The target is a putative nucleotidyltransferase from Thermodesulfovibrio.

Target sequence: MPEISKNQKNQIIHLLKTLLHNEEKVVFAYLYGSFIEQTFFNDIDIAIYCSEIESVFNFQADMKIKISNELINAGIDIAPDYIDLRVINNAPYDFLIEVLDRGVLIVDKNPELRTNLIEKVSLNYRINQIVLNEFYR

Starting minibinder: SSEELAAERERLTRRIFALVRKMEKLADIYEENGGLSPDEREEFLALWKAKMATREELRAVVAQ

Backbone model:
Amino acid sequence: MPEISKNQKNQIIHLLKTLLHNEEKVVFAYLYGSFIEQTFFNDIDIAIYCSEIESVFNFQADMKIKISNELINAGIDIAPDYIDLRVINNAPYDFLIEVLDRGVLIVDKNPELRTNLIEKVSLNYRINQIVLNEFYR
Amino acid sequence: SSEELAAERERLTRRIFALVRKMEKLADIYEENGGLSPDEREEFLALWKAKMATREELRAVVAQ
Repeated sequence: MPEISKNQKNQIIHLLKTLLHNEEKVVFAYLYGSFIEQTFFNDIDIAIYCSEIESVFNFQADMKIKISNELINAGIDIAPDYIDLRVINNAPYDFLIEVLDRGVLIVDKNPELRTNLIEKVSLNYRINQIVLNEFYR
Repeated sequence: SSEELAAERERLTRRIFALVRKMEKLADIYEENGGLSPDEREEFLALWKAKMATREELRAVVAQ
């Protein structure tokens, strides 16, 4: 990862907000990982919840390239390899909890849909089994 | 304001997952020990009720 100033980090966040907001398929998006938690980071970690897409792999690859091109055009030389963009529609609940709890929300086009996901993910199977076994016999 | 409502949604979301993390620690104990002590059962129930109340509060904020 090239050395990135605090001002450049803020520029990246603003560019990502605008770019991802304008992507029709993006419903909500988070930044997470070292990019938001630490002064020095190896990757820009982006989690996106999408409407229907035909290929998750192609969408992720295309978005990395698009983001990198926009960053380079803004004078921030970050290659696509430093962008870890993940579609989270079917991610394991442990990962979703990490993103939803610790991440920074940067795009939210459907607060009701996102809240439904939060409720679903927080309805933890292990916890529900204890509730059923111990309190509803 | 829109910004105040968004901040409140995020605060409530973080509270929900904080409660889930506490309950998961009790779930680890449950699975290891084959149950919870009376004190642990009371703590788990209190956490569960708090989580459910927080979810209802979040739904109310989102509905605004």

None of these binders has been made or tested, and every structure and binding outcome is a computed prediction.

## Round 1: Phe17Met

The starting design is our first reference. Its Phe17, on the first helix, nestles among the target's Ile97, Leu100, Asp101, Ile118, Val121 and Ser122. Do the predictions argue against Phe17Met?

Not necessarily: the edit comes out about neutral, and the reference stays. Methionine lets go of Ile118 and Ser122 but holds the rest, probably because its long, flexible side chain can follow this largely hydrophobic surface.

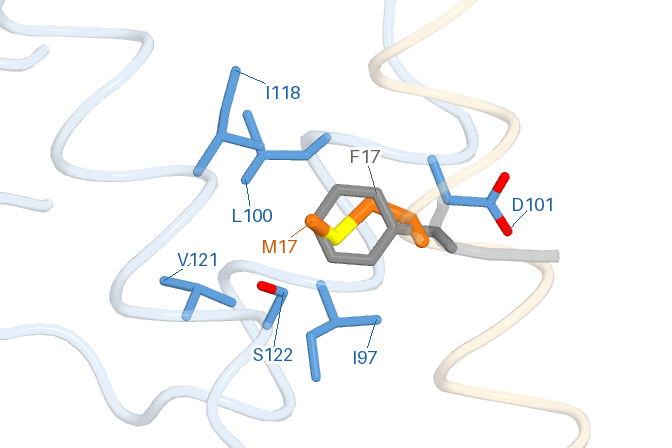
Phe17Met with the target's Ile97, Leu100, Asp101, Ile118, Val121 and Ser122; close-ups show the old side chain in gray, the new one in orange and target residues in blue. These views use one predicted model apiece and draw its polar contacts as dashes; only those that persist from model to model count as bonds in the text.

## Round 2: Ala27Asp

Farther along that helix, the binder's Ala27 rests against the target's Arg126. Might the Ala27Asp variant be expected to bind more poorly?

Yes, far more poorly, and the binder no longer has a reliably modelled placement. An acid beside an arginine sounds attractive, but this spot may be too cramped for a larger group that needs water around it.

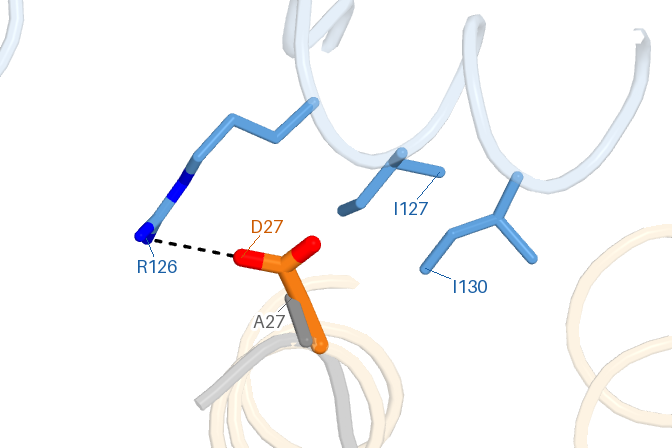
Ala27Asp with the target's Arg126, Ile127 and Ile130.

## Round 3: Ala27Trp

Ala27Trp replaces the same methyl group next to the target's Arg126 with a large aromatic ring. Does this variant show higher predicted affinity than the reference?

No, it is lower. Tryptophan touches the target's Arg126 and Ile130, but the binder's Asp28 and Glu31 lose their salt bridges to Arg126, while its Glu24 gains one. The binder's Tyr30 also loses a hydrogen bond to the target's Glu134. The extra bulk seems to disturb its polar neighbors.

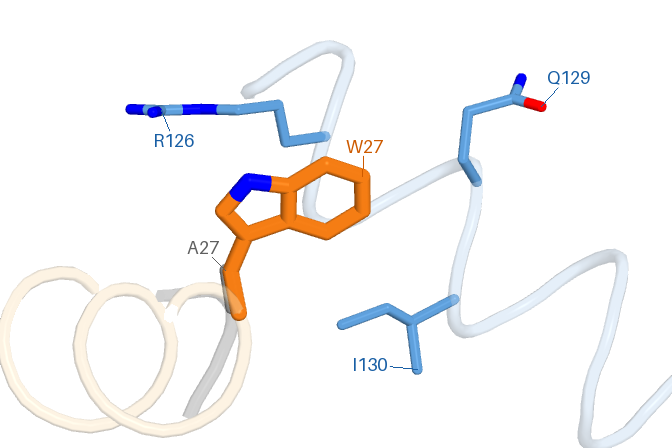
Ala27Trp with the target's Arg126, Gln129 and Ile130.

## Round 4: Asp28His

The binder's Asp28 forms a salt bridge with the target's Arg126. If Asp28His were made, would predicted binding suffer?

Yes, it would. Histidine finds no lasting contact with the target. It has no negative charge to offer the arginine, which is the likely cost.

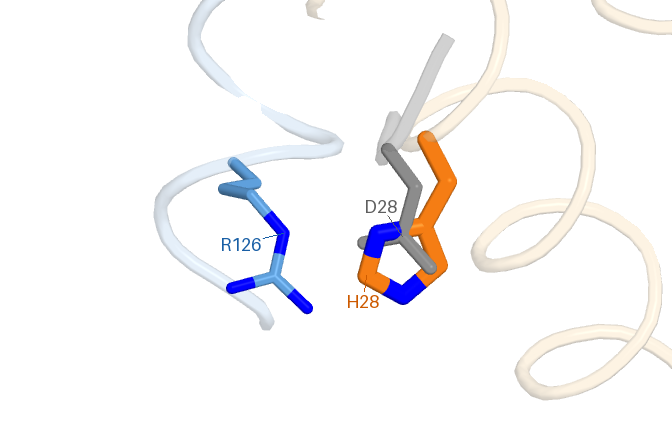
Asp28His with the target's Arg126.

## Round 5: Leu58Lys

On the binder's second helix, Leu58 leans against the target's Thr115. Going by the predictions, should Leu58Lys be avoided?

Yes. Computed binding drops sharply, and the arrangement of the complex becomes uncertain. A plausible reading is that this position needs a nonpolar side chain and cannot comfortably shelter a charge.

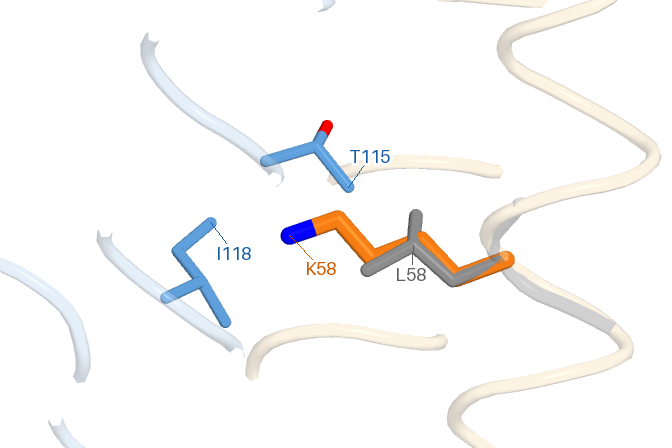
Leu58Lys, overlaid on the reference's pose, with the target's Thr115 and Ile118.

## Round 6: Phe17Leu

Phe17Leu returns to the binder's ring that spans the target's Ile97, Leu100, Asp101, Ile118, Val121 and Ser122. Should we expect poorer binding from this variant?

Yes, poorer binding is expected. Leucine keeps Leu100, Asp101 and Ile118 but misses Ile97, Val121 and Ser122, and new polar contacts from the binder's Arg9 and Arg21 do not make up the difference. Since methionine is tolerated, reach and shape probably matter more here than aromaticity.

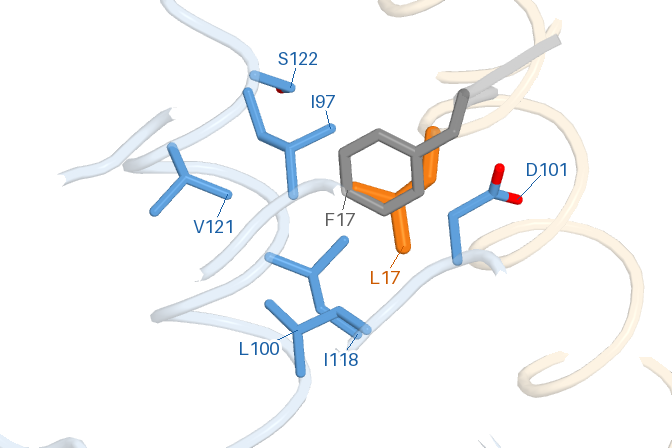
Phe17Leu with the target's Ile97, Leu100, Asp101, Ile118, Val121 and Ser122.

## Round 7: Arg14Lys

The binder's Arg14 hydrogen-bonds to the target's backbone at Asp101 and Gly103. Does Arg14Lys enhance predicted affinity?

Yes, and this variant becomes the reference. Lysine keeps those bonds, adds one to the backbone of Leu100 and lies against Asp101. Backbone carbonyls at the end of a helix welcome a positive charge, and lysine's compact tip may fit among them better than arginine's broad, flat one.

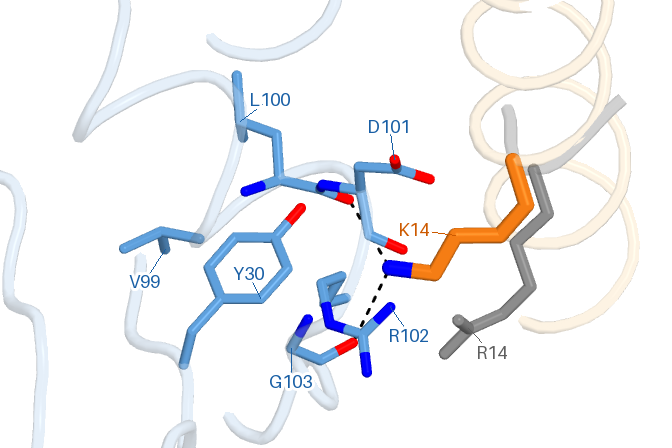
Arg14Lys with the target's Tyr30, Leu100, Asp101, Arg102 and Gly103.

## Round 8: Arg41Gln

Early in the binder's second helix, Arg41 makes a salt bridge and a backbone hydrogen bond with the target's Glu134, and also touches Phe135. Would modelled binding suffer with Arg41Gln?

Yes, it would weaken. Only the Phe135 contact survives. Shorter and uncharged, glutamine apparently cannot replace arginine's grip on Glu134.

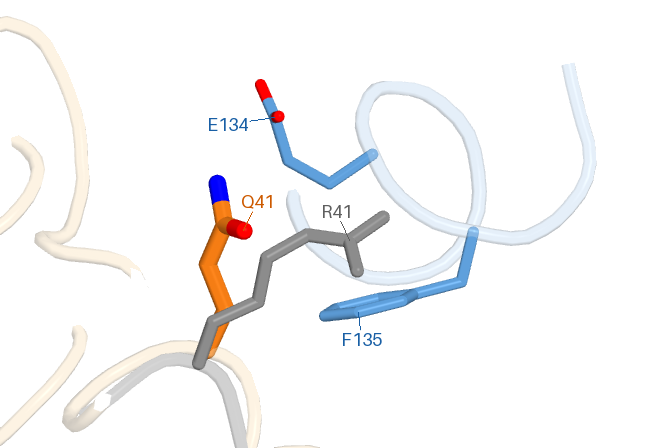
Arg41Gln with the target's Glu134 and Phe135.

## Round 9: Phe17Leu/Ala27Val

This pair changes both the binder's Phe17, in the patch around the target's Leu100 and Val121, and its Ala27, beside the target's Arg126. Is Phe17Leu/Ala27Val predicted to be a combination to avoid?

Yes. Computed binding falls steeply, with no dependable placement on the target. Phe17Leu alone cost less in the earlier reference, so branched valine may add crowding at position 27, though it is never tried by itself.

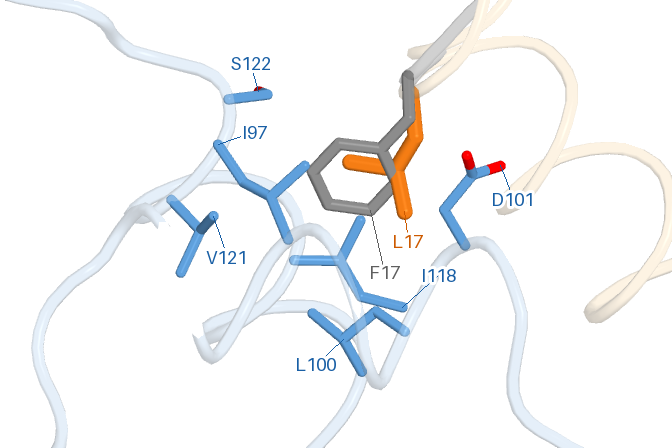
The Phe17Leu edit of this pair, with the target's Ile97, Leu100, Asp101, Ile118, Val121 and Ser122.

## Round 10: Glu31Asp

The binder's Glu31 is another salt-bridge partner of the target's Arg126. Might the shorter Glu31Asp variant be expected to bind less well?

Yes, weaker binding is predicted, even though the salt bridge remains. The binder's Ala27 trades its snug contact with Arg126 for a backbone hydrogen bond. Perhaps the shorter acid draws the arginine into a less favorable position.

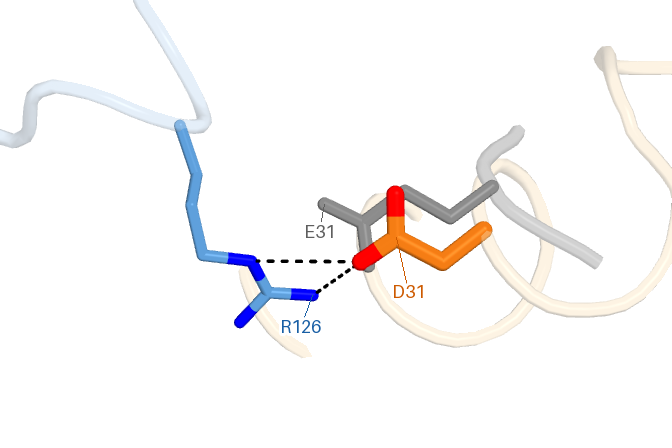
Glu31Asp with the target's Arg126.

## Round 11: Arg55Met

In the reference, Arg55 on the second helix only grazes the target's Glu119. Does the Arg55Met variant have greater computed affinity?

Yes, much greater, and it takes over as the reference. Methionine settles against Glu119, the binder's Lys51 gains a hydrogen bond to the target's Ser122, and the binder's Leu58 reaches the target's Ile118. The arginine was probably getting little from its charge, and a nonpolar chain may let the helix sit more snugly.

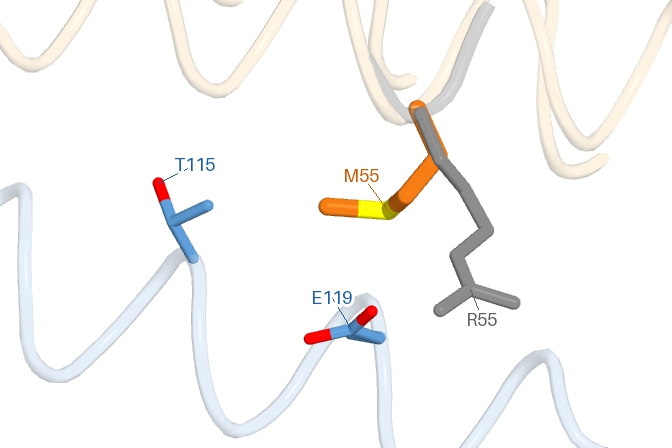
Arg55Met with the target's Thr115 and Glu119.

## Round 12: Arg21Lys/Leu58Ala

The binder's Arg21 pairs with the target's Asp101, while its Leu58 now covers the target's Thr115 and Ile118. If Arg21Lys/Leu58Ala were made, would predicted binding suffer?

Yes, it would. Lysine preserves the salt bridge, whereas alanine makes no stable contact, and the binder's Trp48 slips off the target's Ile127. The missing leucine bulk is the likelier cause, but the two edits are not separated.

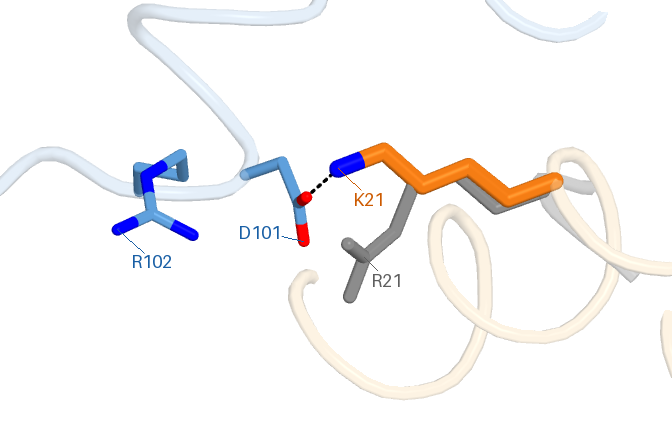
The Arg21Lys edit of this pair, with the target's Asp101 and Arg102.

## Round 13: Glu10Asp

Early in the binder's first helix, Glu10 touches the target's Leu105 and forms a salt bridge with Arg114. Do the predictions warn against Glu10Asp?

Not really: it is roughly neutral, and the reference is unchanged. Aspartate loses the salt bridge but stays against Leu105 and hydrogen-bonds to the target's Tyr30. The binder's Arg9 and Thr13 gain polar contacts with the target's Asp108 and Arg114, respectively, which may compensate.

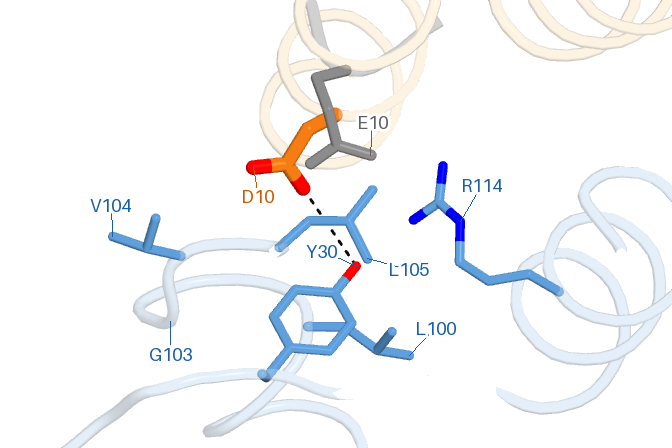
Glu10Asp with the target's Tyr30, Leu100, Gly103, Leu105 and Arg114.

## Round 14: Glu10Tyr

Glu10Tyr swaps the same binder acid, beside the target's Leu105 and Arg114, for an aromatic ring. Is this variant expected to bind more poorly?

Yes, it is. Tyrosine has no consistent partner, and the binder's Lys14 loses its bonds to the target's backbone at Leu100 and Gly103. With aspartate tolerated, the site seems to prefer a modestly sized acid without requiring the salt bridge itself.

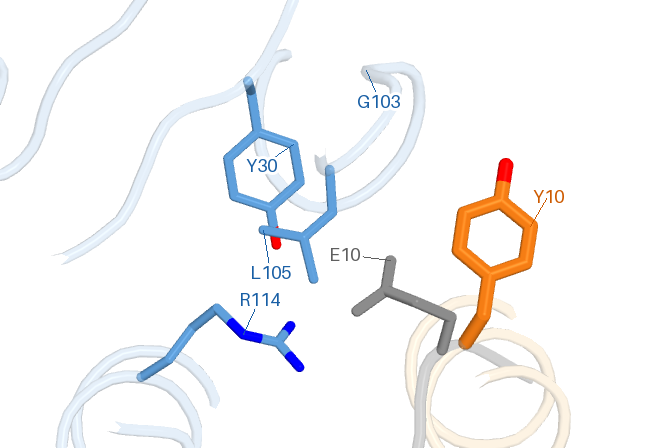
Glu10Tyr with the target's Tyr30, Gly103, Leu105 and Arg114.

## Round 15: Trp48Phe/Lys51Tyr

Midway along the binder's second helix, Trp48 lies against the target's Ile127 and Val131, and Lys51 touches and hydrogen-bonds to Ser122. Does Trp48Phe/Lys51Tyr show enhanced predicted affinity over the reference?

Yes, and both edits are carried into the new reference. Phenylalanine keeps tryptophan's contacts, while tyrosine retains the Ser122 bond and extends to the target's Leu123. Broader hydrophobic coverage may explain the gain, although neither edit can be credited alone.

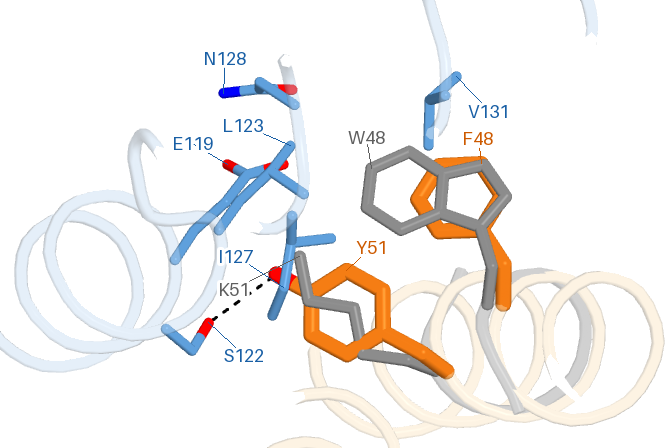
Trp48Phe/Lys51Tyr with the target's Glu119, Ser122, Leu123, Ile127, Asn128 and Val131.

## Round 16: Thr13Val/Phe48Met

The binder's Thr13 touches the target's Ile118, and its Phe48 sits on the target's Ile127 and Val131. Would Thr13Val/Phe48Met hurt modelled binding?

No, it would hold about steady, so the reference stands. Valine stays on Ile118, and methionine shifts to the target's Leu123. Both positions appear to accept other nonpolar shapes. The binder's Lys14 loses contacts much as in round 14, so that loss alone does not explain either outcome.

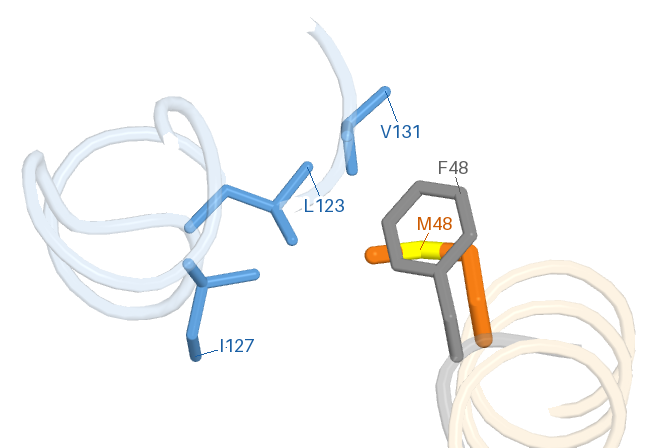
The Phe48Met edit of this pair, with the target's Leu123, Ile127 and Val131.

## Round 17: Phe44Tyr/Leu58Asp

The binder's Phe44 sits among the target's Ile127, Ile130, Val131 and Phe135, while its Leu58 meets the target's Thr115. By the predictions, should Phe44Tyr/Leu58Asp be avoided?

Yes, computed binding drops a long way. Tyrosine hydrogen-bonds to the backbone of Ile127 and still touches Ile130, but leaves Val131 and Phe135. Aspartate hydrogen-bonds to Thr115. The new bonds probably fail to repay the cost of putting polar groups where nonpolar ones fit.

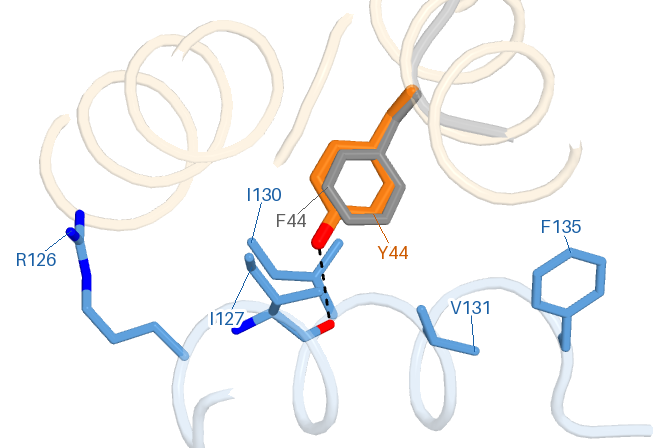
The Phe44Tyr edit of this pair, with the target's Arg126, Ile127, Ile130, Val131 and Phe135.

## Round 18: Phe44Tyr/Val62Ile

Here the same edit to the binder's Phe44, in the cluster from the target's Ile127 to Phe135, joins one at the binder's Val62, which touches the target's Pro111 and Glu112. Might Phe44Tyr/Val62Ile be expected to bind more poorly?

Yes, though the predicted loss is smaller than in round 17. Isoleucine keeps valine's contacts and adds Thr115, while tyrosine again gives up hydrophobic contacts. The shared tyrosine is the natural suspect, with Leu58Asp perhaps deepening the previous loss, but none of these edits is tried alone.

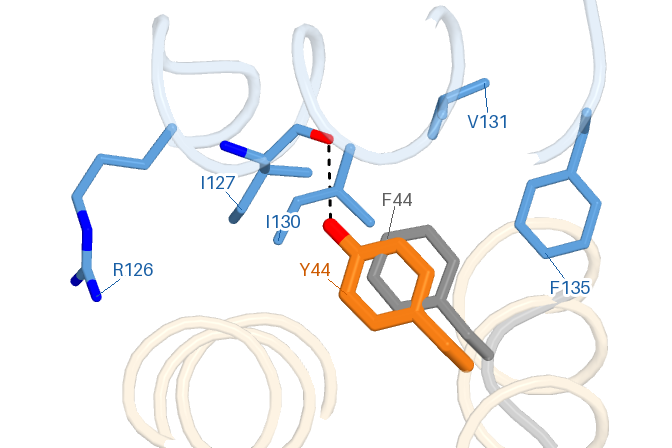
The Phe44Tyr edit of this pair, with the target's Arg126, Ile127, Ile130, Val131 and Phe135.

## What the target asks of a binder

The best design overall is the round 15 variant, carrying Arg14Lys/Trp48Phe/Lys51Tyr/Arg55Met. Its interface is modelled with confidence, and it is predicted to bind far better than the starting design.

Final sequence: SSEELAAERERLTKRIFALVRKMEKLADIYEENGGLSPDEREEFLALFKAYMATMEELRAVVAQ

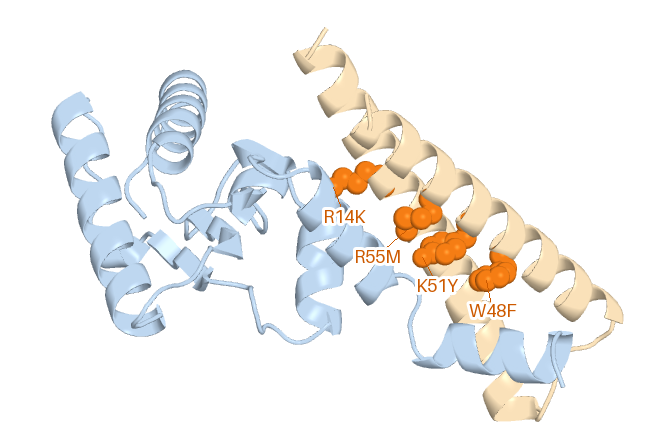
The whole final complex, with the target in pale blue, the binder in pale orange and side chains that differ from the start as orange spheres.

The predictions favor a hydrophobic strip running along the binder's two helices. Position 17 needs phenylalanine or methionine to span the patch around the target's Leu100 and Val121. Phe44 suits the cluster from the target's Ile127 to Phe135, and Leu58 suits the surface at Thr115. Methionine at 55, against the target's Glu119, brings the largest predicted gain from a single edit. Phe48 and Tyr51 are favored as a pair, with some latitude at 48.

Around that strip, the predictions favor well-placed charges on the binder: lysine at 14 for the target's backbone from Leu100 to Gly103, Asp28 and Glu31 for the target's Arg126, Arg41 for its Glu134, and either acid at position 10.

They argue against enlarging the binder's Ala27, putting a charge at 58, leucine at 17 or tyrosine at 10, and shortening or neutralizing Glu31, Asp28 or Arg41 in the ways tried here. Tyrosine at 44 and alanine at 58 also look unfavorable, though both appear only in pairs.